# Mutating a nanobody against competence protein ComFB

Target, competence protein ComFB from Bacillales: MEREYTNVMEEIVVTWVQVLMSGMEYQTFCSCGKCKNDIITLSLNNLPNYYVTTEEGRKRIFGNLNTEENRKWINKRIINAIHVVGQYPKH

Starting nanobody, numbered sequentially along the chain: EVQLQESGGGLVQAGGSLRLSCAASGSTLSNKVVGWYRQAPGKQREVVAVIIDEDFKEYVDSVKGRFTISRDNAKNTVYLQMNSLKPEDTAVYYCNVLFGGQLNPPEWGKGTLVTVSS

Modelled complex:
Amino acid sequence: MEREYTNVMEEIVVTWVQVLMSGMEYQTFCSCGKCKNDIITLSLNNLPNYYVTTEEGRKRIFGNLNTEENRKWINKRIINAIHVVGQYPKH
Amino acid sequence: EVQLQESGGGLVQAGGSLRLSCAASGSTLSNKVVGWYRQAPGKQREVVAVIIDEDFKEYVDSVKGRFTISRDNAKNTVYLQMNSLKPEDTAVYYCNVLFGGQLNPPEWGKGTLVTVSS
């Protein structure tokens, strides 16, 4: 089935989890595929969704989310999920 | 369904530059999150750079200031410009689309080999 919708928040979360887990600060936490998926899932369950069906809508929502305040707020949720999963991995 | 092909790798001396290309067919990349990854011998594949939009690019610390990811929608291609190359940049480089849900990523391509000699 071909789907033509995207969750903009998911695009951001997946990107930032991969980049953050590659950084020096979180090198001691497990970065296997299962743990990354758990971090992404926990993050998304604590963040709003922004489903879009057009490229214009995607750019508009992304532009609204890509502010210093929203980046800080979203990062806080992701960092919390990294710590939760990193301290209690279920792999 | 999008099909991705990496190219532009080669042998280069330390301090040199290369530009990698990730050409897409079957669907446009303009509405997709695209990442460059690399895998050195004996190591796991790791993210290098991601482009979400022209105003939102992310890089791992080890390549910041040296690598630049970009997109040319007219050519349906994503590039990785690699400058000031170091021997530790030696790896097979891959591009892929980051999907929501991570349950249905496209298959990885064959990649393009970058070898940086000292």

All structures and mutation effects here were predicted computationally, not measured.

## Trial 1: F56->I

Binder F56, in CDR2, rested against target W16, F62, N66 and R71. The model suggested that F56->I left affinity far lower than that of the starting design, which remained the baseline. The variant could not be placed reliably. A smaller, branched side chain probably could not replace a flat ring among these aromatic neighbours.

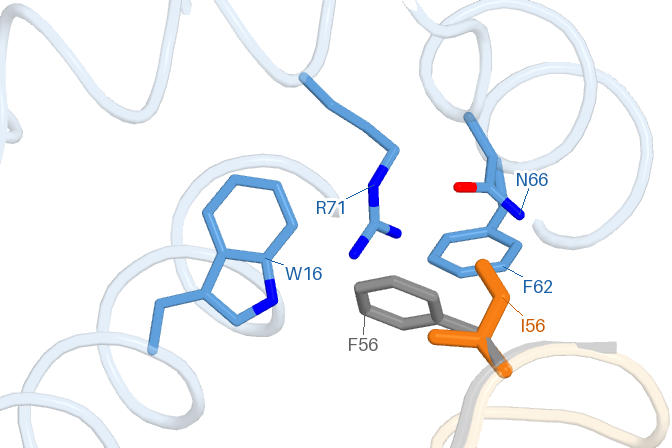
F56->I overlaid on the baseline pose near target W16, F62, N66 and R71, with the old side chain gray, the new one orange and target residues blue. In every panel, a dashed line is a polar contact in that particular model; the discussion ignores those that don't recur across predictions.

## Trial 2: I52->L, D55->K, E58->T, L98->K

Binder I52 touched target T15 and F62, and its backbone hydrogen-bonded to target R58. Binder E58 lay against target T15 and W16, with a hydrogen bond to W16 and a salt bridge to target R71. Binder D55 grazed target N66, and binder L98 covered target V14 and T15.

With these mutations installed, the nanobody was predicted to be a far inferior binder. No dependable pose emerged. Losing the salt bridge or putting lysine against a valine could have contributed, but neither was tested separately.

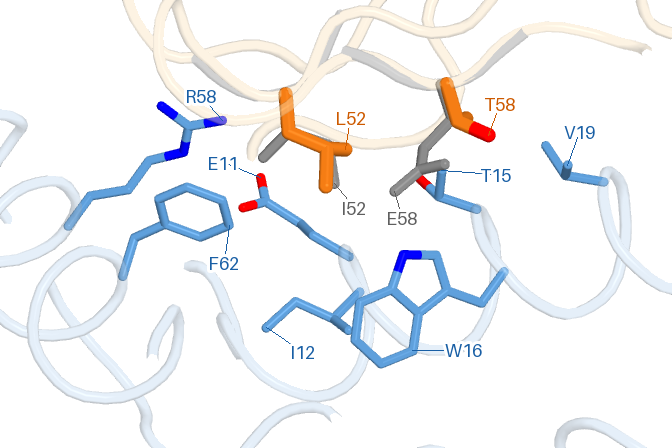
I52->L and E58->T overlaid on the baseline pose near target T15, W16, R58 and F62.

## Trial 3: D55->S

Binder D55, in CDR2, only brushed target N66. The D55->S change seemed to hurt predicted binding. The variant's placement was uncertain, and so slight an original contact did not explain the loss.

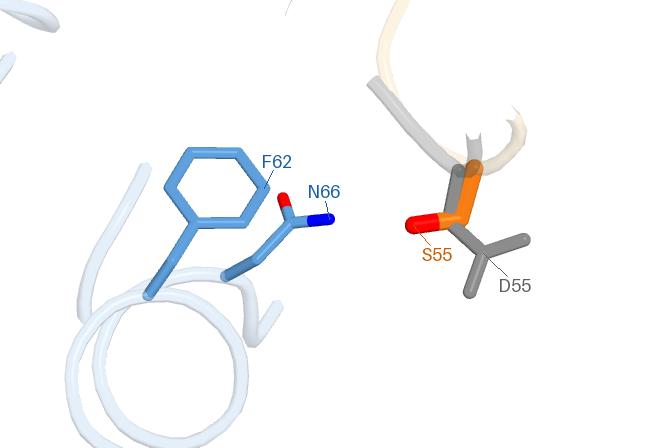
D55->S overlaid on the baseline pose near target F62 and N66.

## Trial 4: I52->L

Binder I52, in CDR2, sat against target T15 and F62, its backbone bonded to target R58. The I52->L change hurt modelled binding, and no new contacts could be trusted. Leucine has the same volume but branches further from the backbone, a shape that may have fitted poorly in this version of the loop.

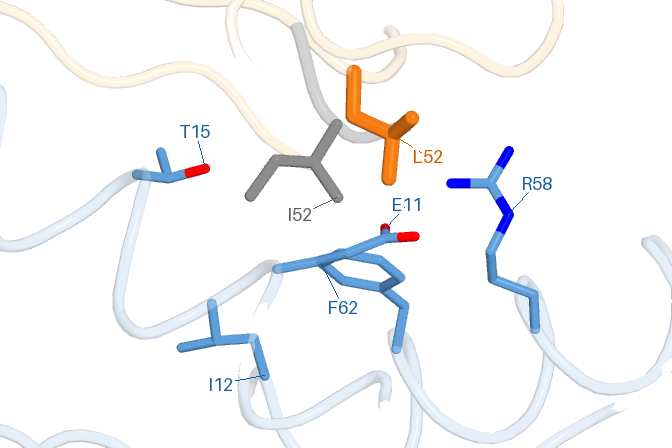
I52->L with target E11, I12, T15, R58 and F62.

## Trial 5: N104->H

Binder N104, in CDR3, had no consistent target contact. The model suggested that N104->H left affinity about where it was, and the mutation was not kept. Histidine likewise found no lasting partner, which probably explained the tie, although binder F99 gained contact with target E10.

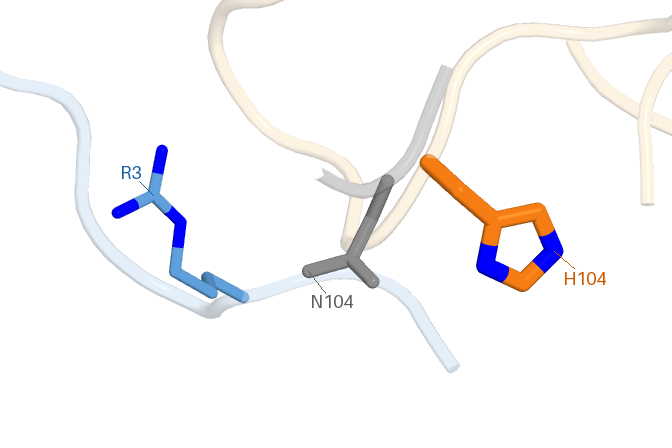
N104->H with target R3.

## Trial 6: G101->A

The backbone of binder G101, in CDR3, hydrogen-bonded to target E10. With G101->A installed, the nanobody was expected to be an inferior binder. Its pose was unresolved. The added methyl group may have disfavoured the backbone shape that the bond required.

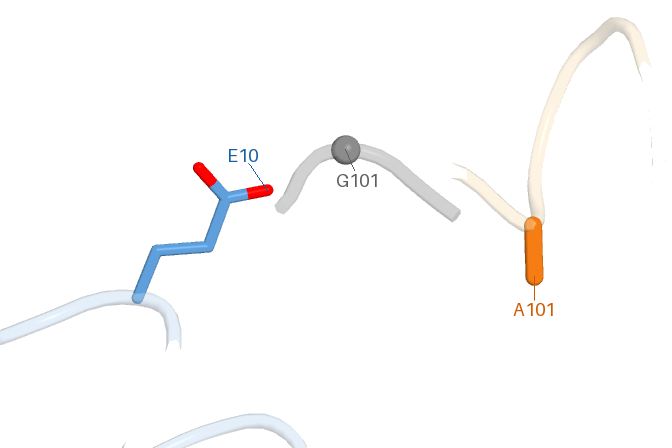
G101->A overlaid on the baseline pose near target E10.

## Trial 7: N31->T, V33->F, I52->L, E58->I

In CDR1, binder N31 skimmed target E11, E55 and R58, while binder V33 leaned on target E11. Binder I52 engaged target T15, R58 and F62, and binder E58 engaged target T15, W16 and R71.

The combination seemed to hurt computed affinity. It gave no reliable complex. Phenylalanine may have crowded target E11, but I52->L had already been unfavourable alone, so the cause stayed open.

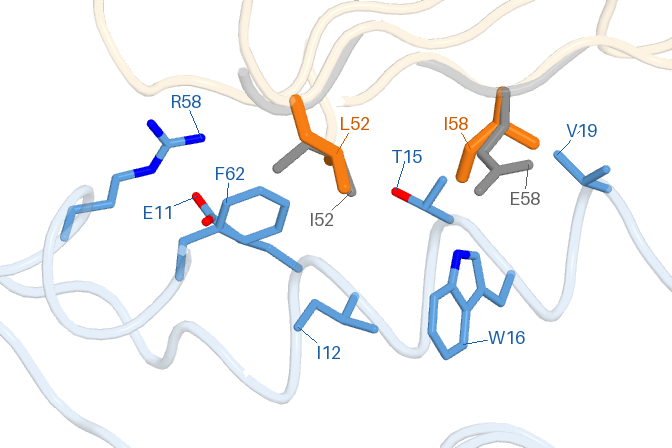
E58->I and I52->L overlaid on the baseline pose near target T15, W16, V19 and F62.

## Trial 8: K32->Y

Binder K32, in CDR1, made marginal contact with target R58. The K32->Y change weakened predicted binding. Removing a positive charge near arginine might have seemed helpful, and without a trustworthy pose the loss went unexplained.

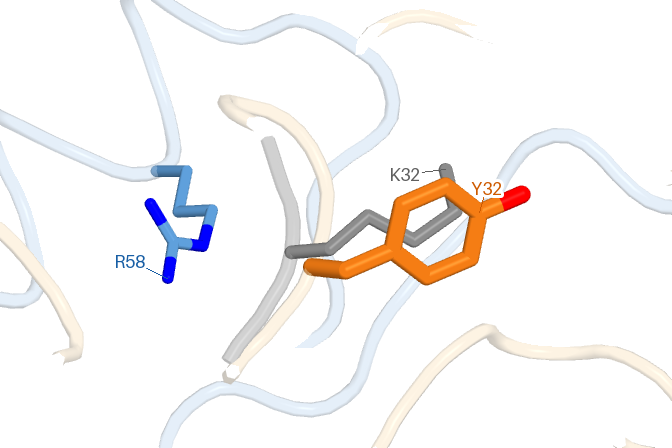
K32->Y overlaid on the baseline pose near target R58.

## Trial 9: G100->P

Binder G100, in CDR3, just reached target E10. The model suggested that G100->P left affinity lower than before. The binding geometry was unclear, but proline restricts the backbone and may have distorted the loop that presented binder G101 to target E10.

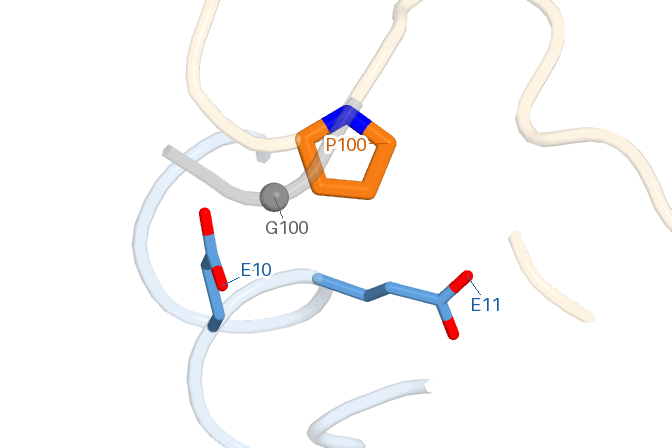
G100->P with target E10 and E11.

## Trial 10: S30->Y

Binder S30, in CDR1, lightly touched target E55 and R58. With S30->Y installed, the nanobody was predicted to be a much poorer binder. No convincing pose was found. This edge of the interface may have lacked room for a ring.

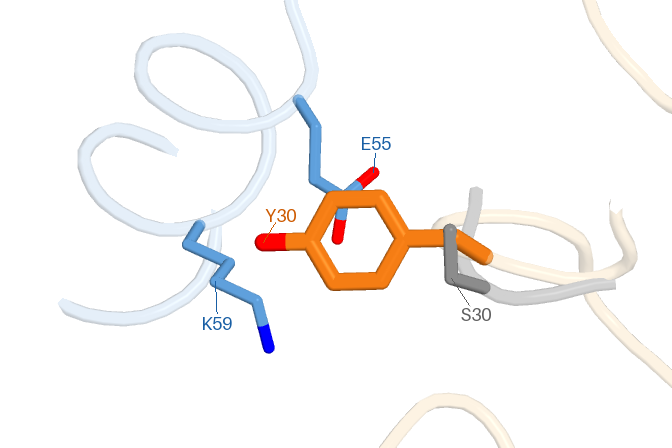
S30->Y overlaid on the baseline pose near target E55 and K59.

## Trial 11: I52->L, D55->V, L98->V, Q102->R

Binder I52 met target T15, R58 and F62, and binder D55 grazed target N66. In CDR3, binder L98 lay over target V14 and T15, while binder Q102 had no regular partner.

Together the changes seemed to hurt modelled binding, so the starting design was still the baseline. The variant's contacts were indeterminate. Shortening binder L98 could have cost hydrophobic contact, though I52->L again confounded the comparison.

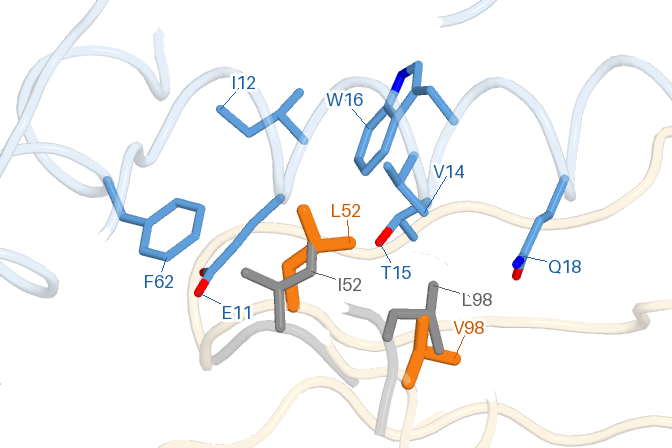
I52->L and L98->V with target I12, V14, T15 and F62.

## Trial 12: N31->T, D55->S, E58->L, Q102->R

Binder N31 skimmed target E11, E55 and R58, binder D55 brushed target N66, and binder Q102 had no stable contact. Binder E58 touched target T15, hydrogen-bonded to target W16 and formed a salt bridge with target R71. The combined change helped predicted binding and became the baseline.

Binder L58 now lay against target T15, W16 and V19, and binder T31 against target E55. Binder S55 contacted target N66 and bonded to it through its own backbone, while binder R102 had no steady partner. The backbone of binder K57 gained a hydrogen bond to target R71. Binder D53 lost its salt bridge to target K59, and binder L98 left target V14.

Leucine plausibly suited the largely nonpolar patch around target W16 and V19, but no single mutation could be credited. D55->S had been unfavourable alone, so its cost was either outweighed or altered here.

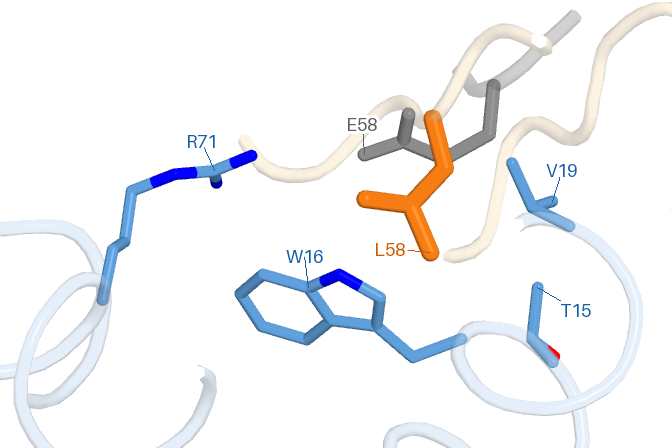
E58->L with target T15, W16, V19 and R71.

## Trial 13: I52->L

In the new baseline, binder I52 touched target I12, T15 and F62, with its backbone bonded to target R58. The I52->L change greatly helped predicted binding and was carried forward.

Leucine kept those contacts and added target E11. Binder F56 reached target L65, and binder S55 traded its packing against target N66 for a hydrogen bond to the backbone of target G63. Since the same mutation had hurt in trial 4, its value depended on the surrounding sequence. The mutations from trial 12 may have seated CDR2 so that leucine's shape now fitted.

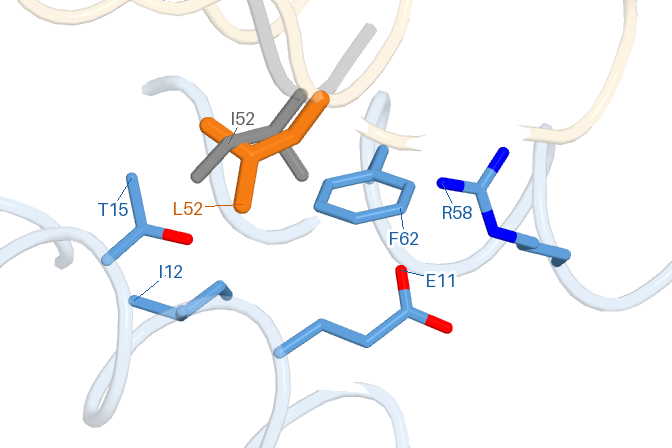
I52->L with target E11, I12, T15, R58 and F62.

## Trial 14: V33->I

Binder V33 rested on target E11. The model suggested that V33->I left affinity higher than before, and the mutation joined the baseline.

Isoleucine still touched target E11. Binder D53 regained its salt bridge to target K59, though it also approached the like-charged target E55. Binder R102 gained contact with target V14 as binder L103 lost it, and binder L52 left target E11. The extra carbon may have helped by subtly shifting the neighbouring loops.

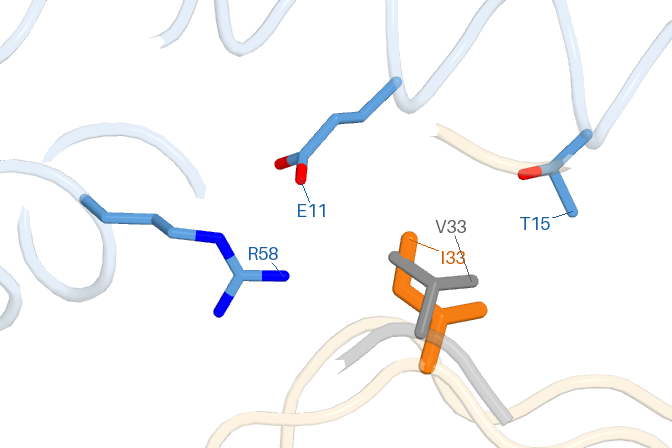
V33->I with target E11, T15 and R58.

## Trial 15: L52->M

Binder L52 nestled against target I12, T15 and F62 and made the backbone bond to target R58. With L52->M installed, the nanobody was expected to be a far inferior binder, so leucine stayed.

Methionine kept the same partners, but binder R102 lost its contact with target V14 and a hydrogen bond to target N37. The local contacts did not explain so large a drop, though the longer, more flexible chain may have disturbed the overall fit.

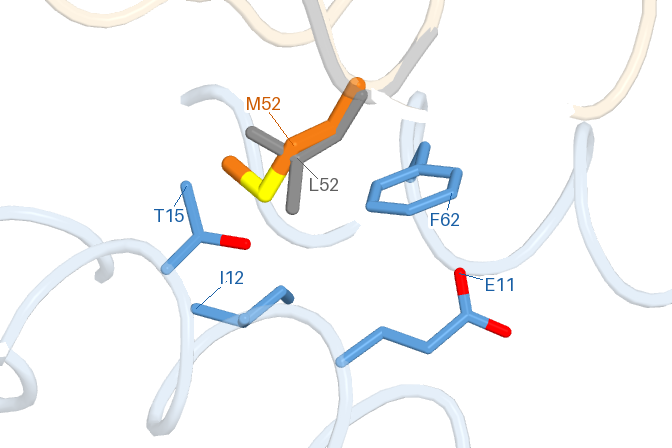
L52->M with target E11, I12, T15 and F62.

## Trial 16: F56->L

Binder F56 was surrounded by target I12, W16, F62, L65, N66 and R71. The F56->L change severely hurt predicted binding and was dropped.

Leucine no longer reached target I12, W16 or L65. Hydrogen bonds from binder Y37 to target Q18 and from binder L52 to target R58 disappeared. New ones from binder T31 to target R58 and from binder S55 to target N66 apparently did not compensate. As with isoleucine in trial 1, a smaller aliphatic side chain probably underfilled the pocket.

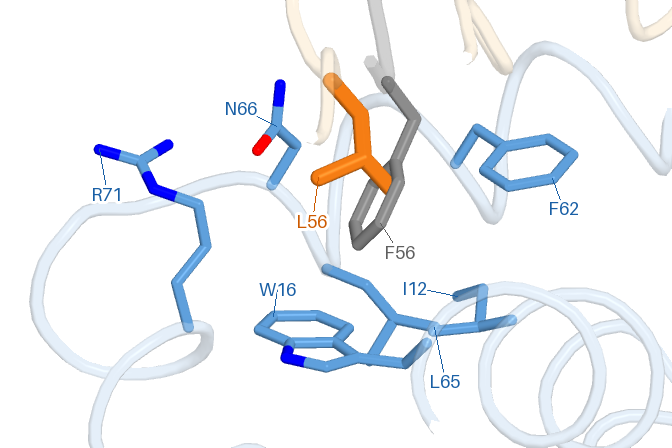
F56->L with target I12, W16, F62, L65, N66 and R71.

## Final design: N31->T, V33->I, I52->L, D55->S, E58->L, Q102->R

The best design, from trial 14, was predicted to bind far better than the start: EVQLQESGGGLVQAGGSLRLSCAASGSTLSTKIVGWYRQAPGKQREVVAVILDESFKLYVDSVKGRFTISRDNAKNTVYLQMNSLKPEDTAVYYCNVLFGGRLNPPEWGKGTLVTVSS

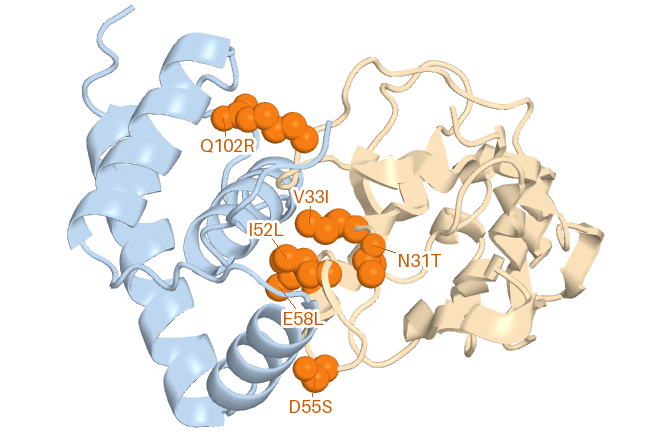
The final complex, with the target pale blue, the binder pale orange and side chains that differ from the start as orange spheres.

## What ComFB wants from a binder

The predictions favoured a hydrophobic CDR2 face against the target's helices. It centred on an aromatic ring at binder position 56, beside target W16 and F62. Leucine at binder position 58 covered target T15, W16 and V19, although it was never tested alone. Leucine at binder position 52 suited target I12, T15 and F62, but only once the trial 12 mutations were present. In CDR1, isoleucine was preferred to valine at position 33.

Polar contacts surrounded this core: binder D53 with target K59, binder S55 with target G63 and N66, the binder K57 backbone with target R71, and binder R102 with target N37. Binder Y37 and the binder G101 backbone bonded to target Q18, while framework V47 and V50 added packing along the same target helix.

The predictions disfavoured isoleucine or leucine at binder position 56 and methionine at 52. In the starting nanobody, they also disfavoured tyrosine at 30 or 32, proline at 100 and alanine at 101. Such preferences could depend on context, since both I52->L and D55->S lowered predicted binding in the starting design yet belonged to the best one.